Side-chain substitutions in a nanobody against a Sinorhizobium acyltransferase

The target is an acyltransferase from Sinorhizobium, possibly a single domain of it: MFEIFAKNKELIQVSGQKVIDNSSITVKGENSSVVIAGGGMYRGAKILIESDNSSVLIEEGVIFTGSIFLKGKGRNSVRIGRGSTFGNATIICSEGSSFSCGFDCMFAWAIEVRTTDSHGIFDLATGERVNAPENISIGNHVWVAAKATLAKGTTIGDGCVVGMNSFCNRDYGVENSIIVGNPARVARSGIRWERPLLG

The starting binder is a nanobody (VHH), numbered sequentially along its chain: DVQLVESGGGLVQPGGSLRLSCAASGDTSRIYSMGWYRQAPGKQRELVATIFSSGSIDYADSVKGRFTISRDNAKNTVYLQMNSLRPEDTAVYYCNALSVGRTNRLDHYWGQGTLVTVSS

In silico complex, binder last:
């Protein structure tokens, strides 16, 4: 069972999962909600919502290890599409921002997803903030390899592969492509990938 | 807003059957799931069955094989067929709908509940 800590537990709906081990849901924000559809597997999964009016929706059959943190002011949200798998990921949304991925995505391990820098950077002359949060949107059937970072503003279309140890930070505007590097760039288009191991 | 109206509760003997209905009206275009929860006196509300927009269905272990959830999309109505009823199925049954907005806002809607009593 998930360990659940919340003021209003009717906003937390967890369907029957195949596996739940060492996993927790904490909701401190007002009017914030967690909905996890059934058939998934959760090991060492931690969801913490400190922000108000914020939400996590995890669709059917998701496999997740890692952490989801919704912090700071503003409405934050996470949506994970059906059948997506996460070997180990930390997902942080703050300051009124969102992360989403479509169905059948494959996230390896040591993955970091951040919509925000958490702290402000200001122009010395004008006092204006220069590092606002930005949403992250991942399409369907995207493979994010180990040690990759998805930073604020990342948009990746269907069928893409993010190479190991890559740093993504923009709208790449492509489908069925390989995105690699720090900062990451499109290296090749016209590809597809499959989950079965070859060997 | 989504409005949910339950019907079909009542008194039934052990081993009997009941069929609950829940009609959804209002802004139903963004409903992600509909389902049934129940709450017995002194207990926490618990999931009974959920049907998702994908057609996927989830049942609580305590009702598998005895209860069936179904949906009539034309009427925006979900049904719970409850067979082989036991005294421990006695509870107020609540219809639930979950709506997901364009910004992934989750809105939870609940009916007022319908009482099911299973007793000799």

All structures and changes in binding described here are computational predictions, not experimental observations.

1. The design S56->V + N96->D ranks lower than the starting nanobody, which serves as the reference. In CDR2, serine and valine at 56 both only graze target E60. In CDR3, N96 lightly touches target Q13, whereas aspartate finds no steady partner. Binder Y37 gains a hydrogen bond to the backbone of target E10, but the backbone of binder N104 loses one to target S55. The cost cannot be assigned to either substitution, and neither is kept.

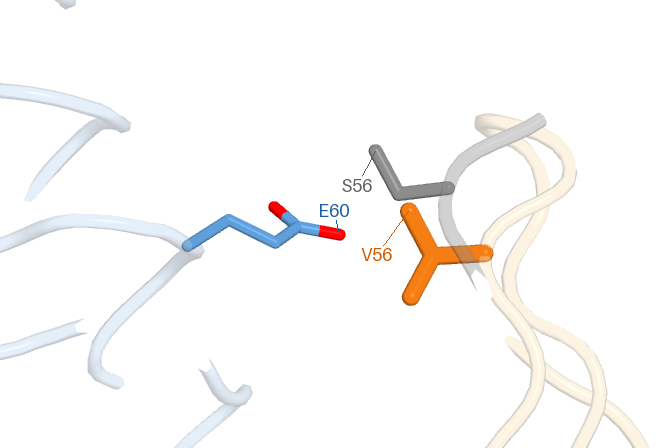
S56->V beside target E60, with the old side chain in gray, the new one in orange and target residues in blue. Throughout, dashed lines are the polar contacts of just the one model drawn; a bond that most other predictions lack is treated as absent in the text.

2. I57->T is predicted to be tolerated, ranking about level with the reference. Neither side chain at this CDR2 position makes steady contact with the target, which probably explains why exchanging a hydrocarbon for a small polar group matters so little. The reference keeps I57.

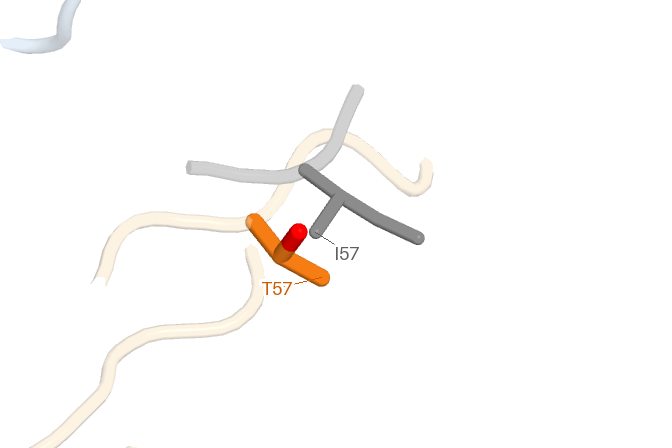
I57->T, with no target residue close enough to be drawn.

3. L106->F leaves predicted binding essentially unchanged. Leucine at this CDR3 position lies against the target's strand residues S33, V35, S55 and L57. Phenylalanine covers these and target V56, and its backbone hydrogen-bonds to target R75, which also forms a salt bridge with binder D107. However, binder V100 leaves target L57, and binder N104 loses its backbone bond to target S55. Gains and losses appear to cancel, and leucine stays.

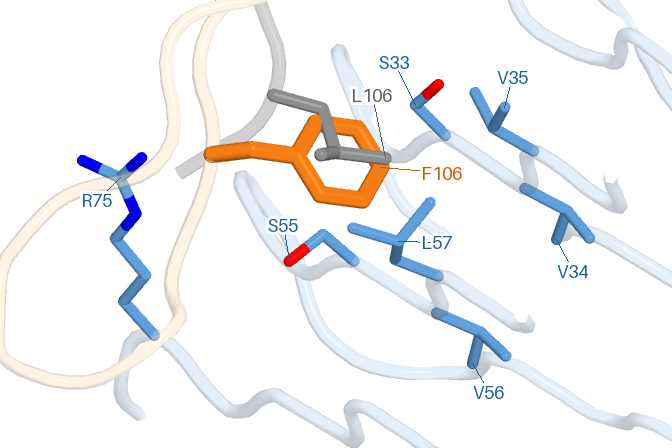
L106->F among target residues including S33, V35, S55, V56, L57 and R75.

4. Y32->L is predicted to diminish binding sharply. In CDR1, the tyrosine rests against target L57 and E59 and hydrogen-bonds to target E60. The leucine design yields no reliable binding pose, so its contacts cannot be described. Leucine is hydrophobic but lacks the broad ring and the hydroxyl, which suggests that nonpolar character alone is insufficient here. Y32 is retained.

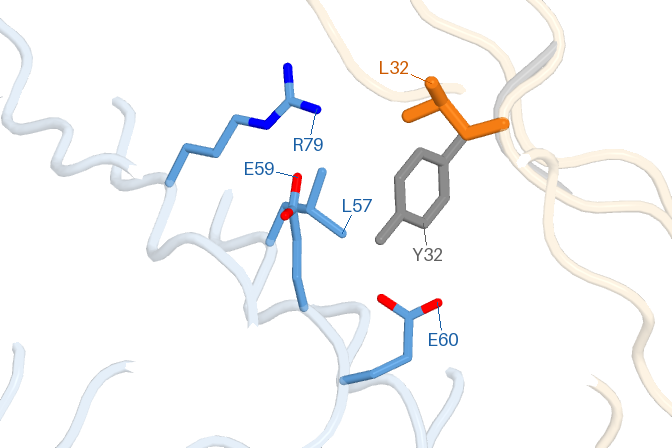
Y32->L laid onto the pose of the reference, near target L57, E59, E60 and R79.

5. With Y32->R, the design is far inferior by the score. Arginine might seem a good partner for target E59 and E60, but again the complex cannot be placed with confidence. A flexible, charged chain apparently cannot replace a ring that both covers target L57 and presents a hydroxyl to E60. The reference is unchanged.

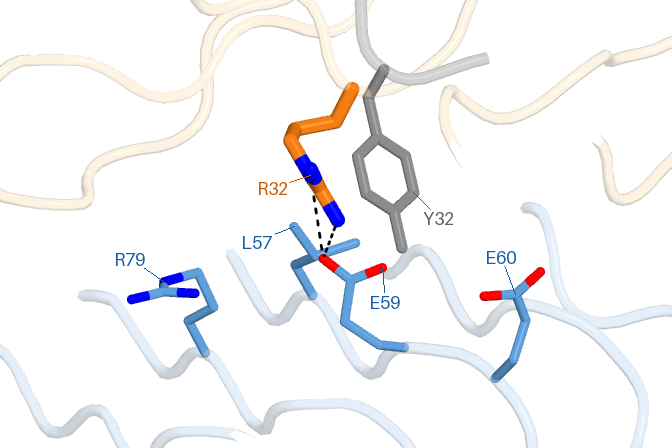
Y32->R near target L57, E59, E60 and R79.

6. R105->L is predicted to boost binding. The arginine in CDR3 sits close to target R75, placing two positive charges together. Leucine instead nestles against target R75 and S77, and framework W110 of the binder comes to rest on target E10, although binder N104 loses its backbone bond to target S55. The likely benefit is that repulsion gives way to packing, since an arginine such as R75 offers a hydrocarbon stem as well as a charge. This design becomes the reference.

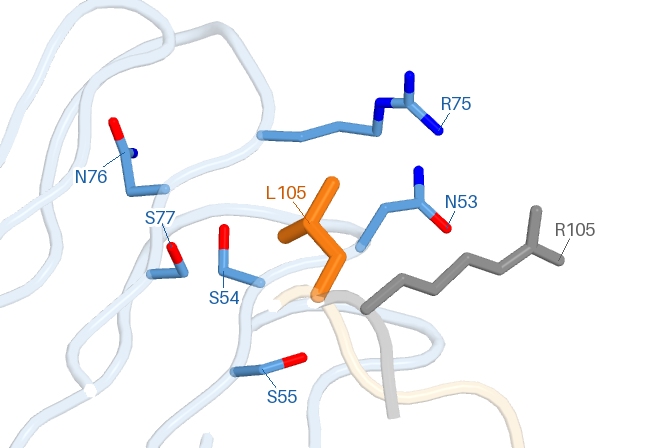
R105->L beside target R75 and S77 and the stretch from N53 to S55.

7. N104->Q ranks lower than the new reference. Asparagine at this CDR3 position lies against target R79 and hydrogen-bonds to it. Glutamine, one methylene longer, does the same and restores the backbone bond to target S55, while binder L47 meets target Q13. These contacts do not account for the decline, so added contacts are no guarantee of a better design. N104 stays.

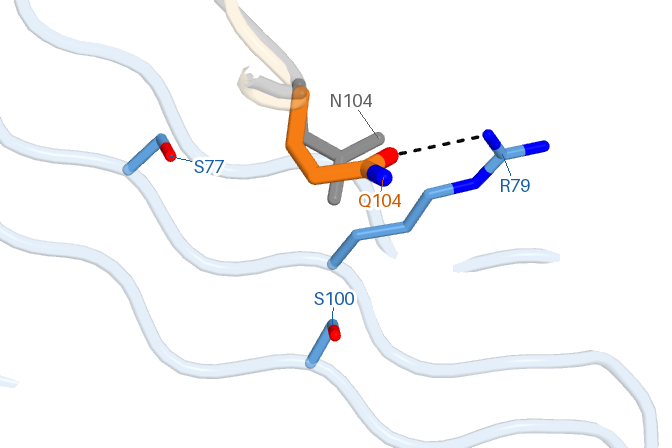
N104->Q near target S77, R79 and S100.

8. The CDR2 pair F52->Y + D58->G is predicted to be advantageous. Tyrosine preserves the phenylalanine's packing on target A37 and adds a hydrogen bond to target Q13. At 58, aspartate lies against target S15, whereas glycine scarcely reaches it. The new hydroxyl is a plausible source of the gain, but removing the aspartate may also help, and this design cannot separate the two. Both substitutions enter the reference.

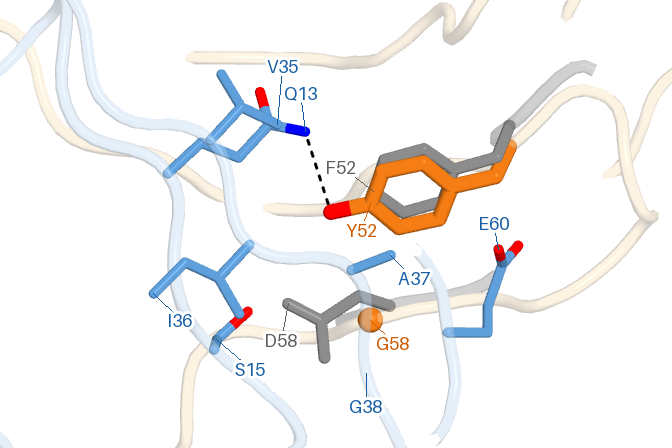
F52->Y + D58->G, with target residues including Q13, S15, A37 and E60.

9. Y32->N + N104->Y is predicted to be severely damaging. At 32, firm packing on target L57 dwindles to a glancing touch, and binder S56 loses a hydrogen bond to target E60. At 104, tyrosine maintains the packing and hydrogen bonding with target R79 and extends to target S100. The earlier replacements of Y32 make the missing ring a likely cause, but a larger residue at 104 has also been costly. Both substitutions are discarded.

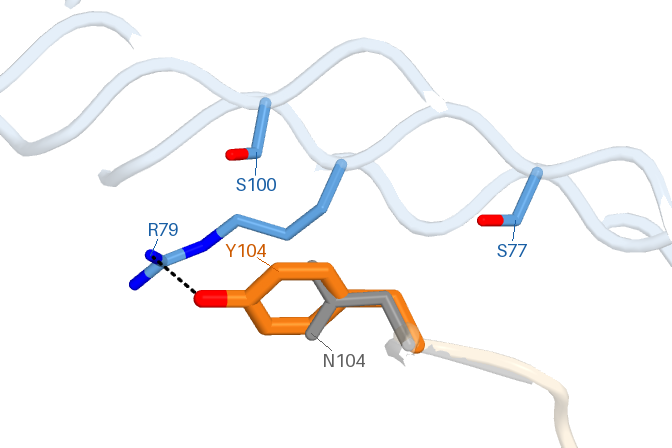
The N104->Y substitution near target S77, R79 and S100.

10. Y52->N ranks about the same as the reference. Asparagine gives up the tyrosine's contacts with target A37 and Q13 and hydrogen-bonds to target E60, while binder S56 loses its own bond to E60. Binder L47 and N96 take up contact with target Q13, and the backbone of binder N104 bonds to target S55. A rearranged polar network seems to compensate for the ring, but with no net gain, Y52 remains.

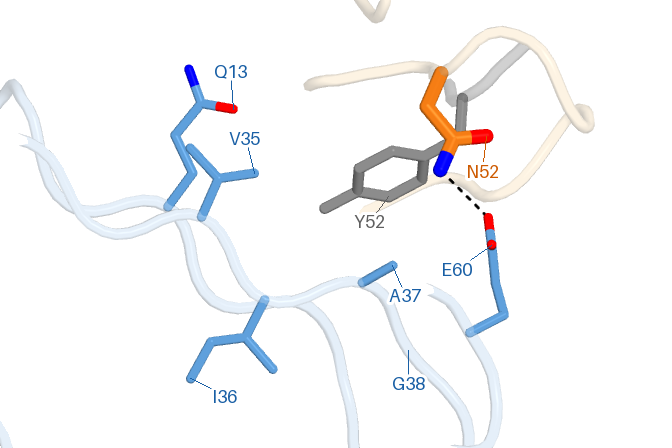
Y52->N among target residues including Q13, A37 and E60.

11. Y52->L is inferior by the score. Leucine still touches target A37 but cannot hydrogen-bond to target Q13, and the design falls behind even though binder N96 now bonds to that residue. Set beside the tolerated asparagine, this suggests that a hydrogen-bonding group matters more at 52 than nonpolar bulk alone. The tyrosine is kept.

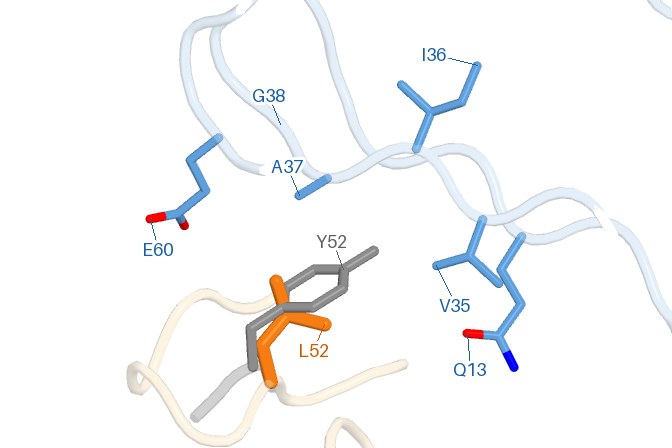
Y52->L among target residues including Q13, V35 and A37.

12. L98->F is predicted to boost binding. From this CDR3 position, leucine packs only against target V35, whereas phenylalanine spans target L11, Q13 and V35. The neighbors adjust: binder Y32 reaches target A37, binder N96 bonds to target Q13, and binder Y52 shifts its hydrogen bond from Q13 to the backbone of target I36. Binder V100 and L106 lose contact with target L57 and S33, respectively. The ring probably fills space between loop and strand that leucine leaves open. This design is the new reference.

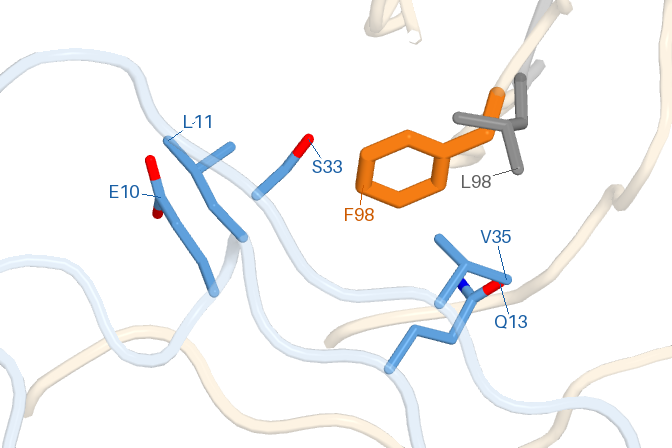
L98->F among target E10, L11, Q13, S33 and V35.

13. G58->D + L105->D ranks far lower. The restored D58 lies against target S15. D105 forms a salt bridge with target R75 but gives up leucine's packing on target S54 and S77. Binder T50 and Y52 gain hydrogen bonds in the target's Q13 and S15 region, while binder Y37 loses target E10 and Y52 loses the backbone of target I36. An exposed salt bridge may be a poor exchange for nonpolar packing, though D58 could share the blame. Neither substitution is adopted.

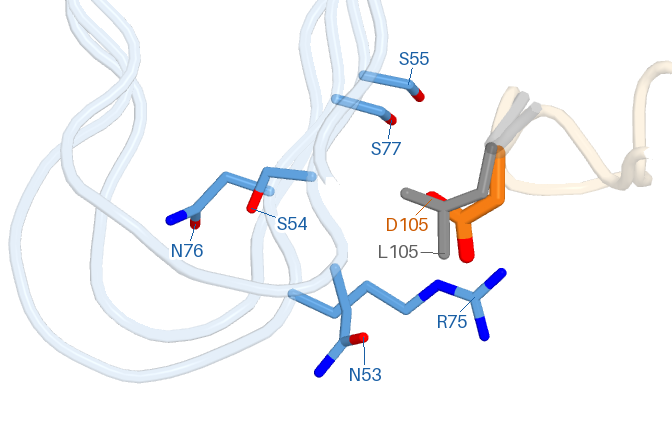
The L105->D substitution near target S54, R75 and S77.

14. Y32->E is predicted to diminish binding. In the reference, the tyrosine covers target V35, A37, L57 and E59 and hydrogen-bonds to target E60. Glutamate keeps only the packing on L57 and brings a negative charge close to E59, although binder Y52 gains contact with V35. Repulsion may contribute, but since nonpolar, neutral polar and positive replacements also rank lower, loss of the tyrosine itself is the more general explanation. Y32 stays.

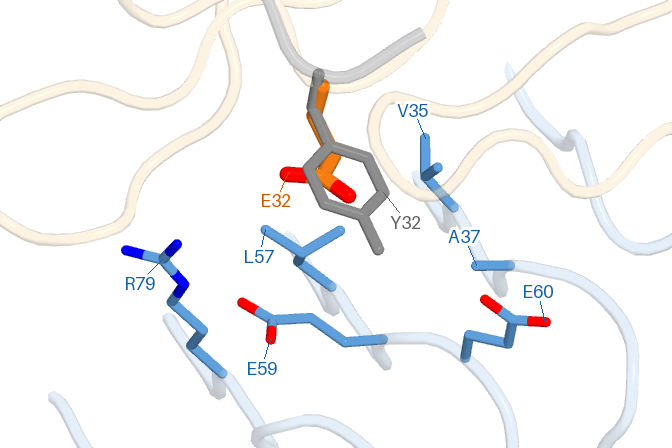
Y32->E among target residues including V35, A37, L57, E59 and E60.

15. N96->A + L106->F is predicted to be tolerated, with no clear gain. Alanine forfeits the hydrogen bond to target Q13, while phenylalanine reproduces leucine's packing on target V35, S55 and L57 and its backbone bond to S55. Binder H108 engages target S33, and binder Y52 trades its bond to target I36 for packing on V35. Binder Y32 loses target A37 and E59. Position 106 again seems to accept either hydrophobic residue, and the bond from N96 appears replaceable. The reference stands.

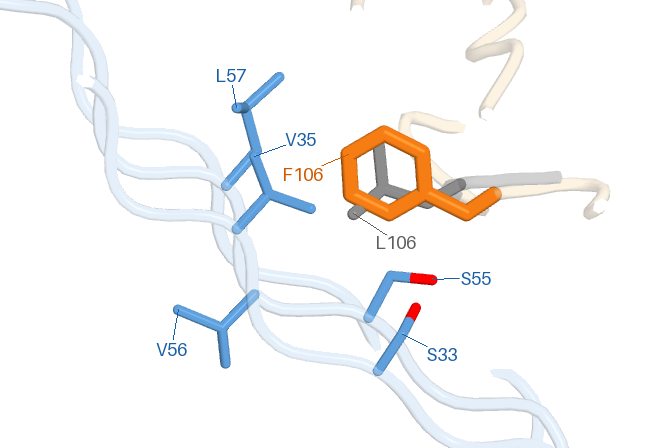
The L106->F substitution against target S33, V35, S55, V56 and L57.

16. For N104->R, the predicted damage is large. Arginine abandons asparagine's packing and hydrogen bond with target R79 and bonds to target S100 instead. The adjacent binder residues T103 and L105 both lose their hold on target S77. Positive charge is probably unwelcome beside R79, and length may matter too, since every design with a larger residue at 104 ranks lower. The asparagine is retained.

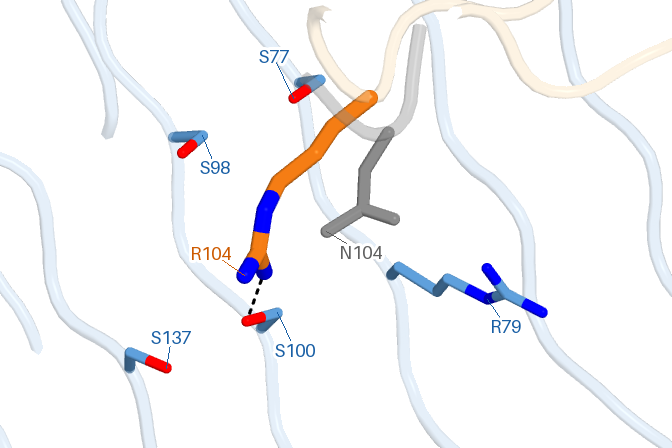
N104->R near target residues including S77, R79, S98 and S100.

17. Y52->G ranks lower than the reference. Tyrosine lies against target I36 and A37 and hydrogen-bonds to the I36 backbone, whereas glycine makes no steady contact. Binder V100 regains target L57, evidently without making up the difference. Like leucine, glycine has no side-chain group for hydrogen bonding, which supports the inference that 52 benefits from one. Y52 is kept.

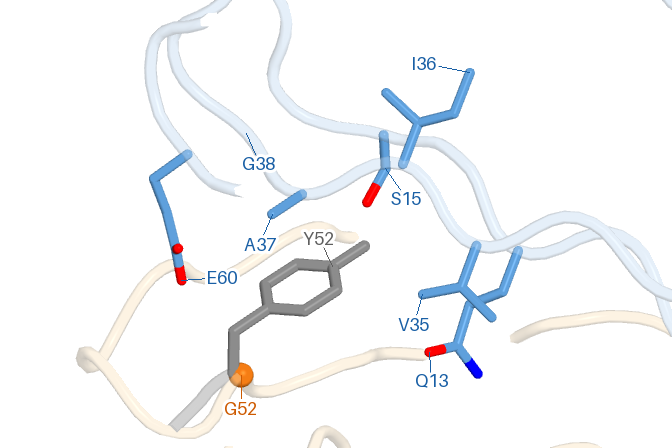
Y52->G near target residues including Q13, I36, A37 and E60.

18. F98->N is far inferior by the score. Asparagine hydrogen-bonds to target Q13 but gives up the ring's packing across target L11, Q13 and V35. Binder Y37, Y52 and H108 gain contacts with target Q13, S15 and S33, respectively. Meanwhile, binder Y32 loses target A37, binder S33 its bond to target Q13, and binder Y37 its bond to target E10. The order of phenylalanine, then leucine, then asparagine suggests that this site rewards broad nonpolar coverage. F98 remains.

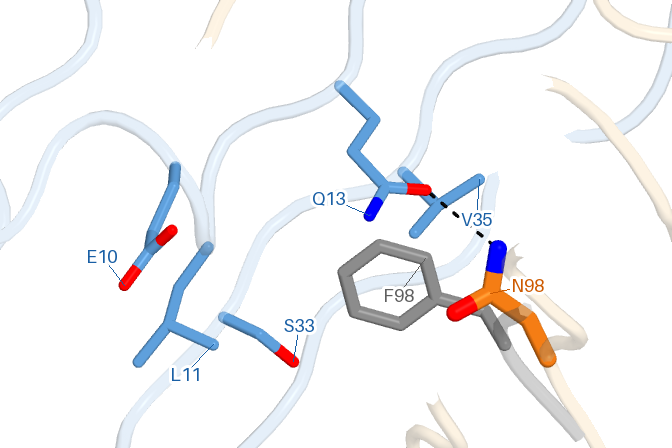
F98->N among target E10, L11, Q13, S33 and V35.

The best design overall is design 12, which carries F52->Y + D58->G + L98->F + R105->L. It ranks far higher than the starting nanobody, and its interface is predicted with confidence.

Its sequence is: DVQLVESGGGLVQPGGSLRLSCAASGDTSRIYSMGWYRQAPGKQRELVATIYSSGSIGYADSVKGRFTISRDNAKNTVYLQMNSLRPEDTAVYYCNAFSVGRTNLLDHYWGQGTLVTVSS

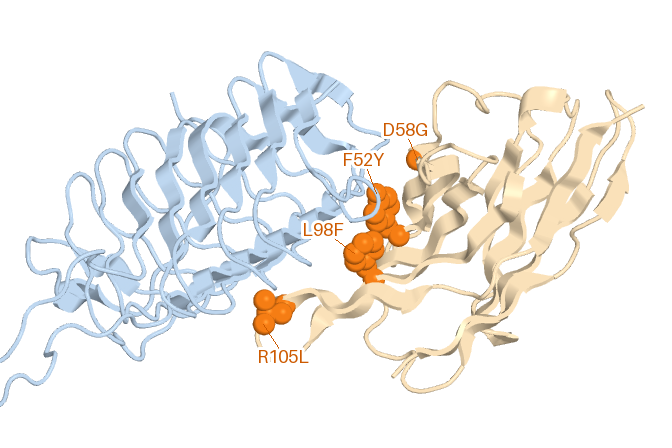
The whole final complex, with the target in pale blue, the binder in pale orange and the side chains that differ from the start as orange spheres.

For this target, the predictions favor a binder that covers the strand surface around V35 and L57 with aromatic and aliphatic side chains and meets the surrounding polar residues with hydrogen bonds. Binder position 32 is best served by tyrosine, which spans that surface and reaches target E60. Position 98 favors phenylalanine across target L11, Q13 and V35, while 106 accepts leucine or phenylalanine. Position 105 favors leucine against target S54, R75 and S77, and 104 a compact asparagine beside target R79. Position 52 appears to need a side chain that can hydrogen-bond, with tyrosine and asparagine comparable where tested. Glycine at 58 is supported only in combination with Y52. The binder's framework also contributes, with Y37, R45 and W110 gathered around target E10, although these positions are untested.

The predictions argue against replacing Y32 with a nonaromatic residue, putting a small polar residue at 98, enlarging 104, or leaving 52 without a polar group. They also disfavor positive charge beside target R75 or R79, and give no support to trading close packing for an opposite charge in the hope of a salt bridge.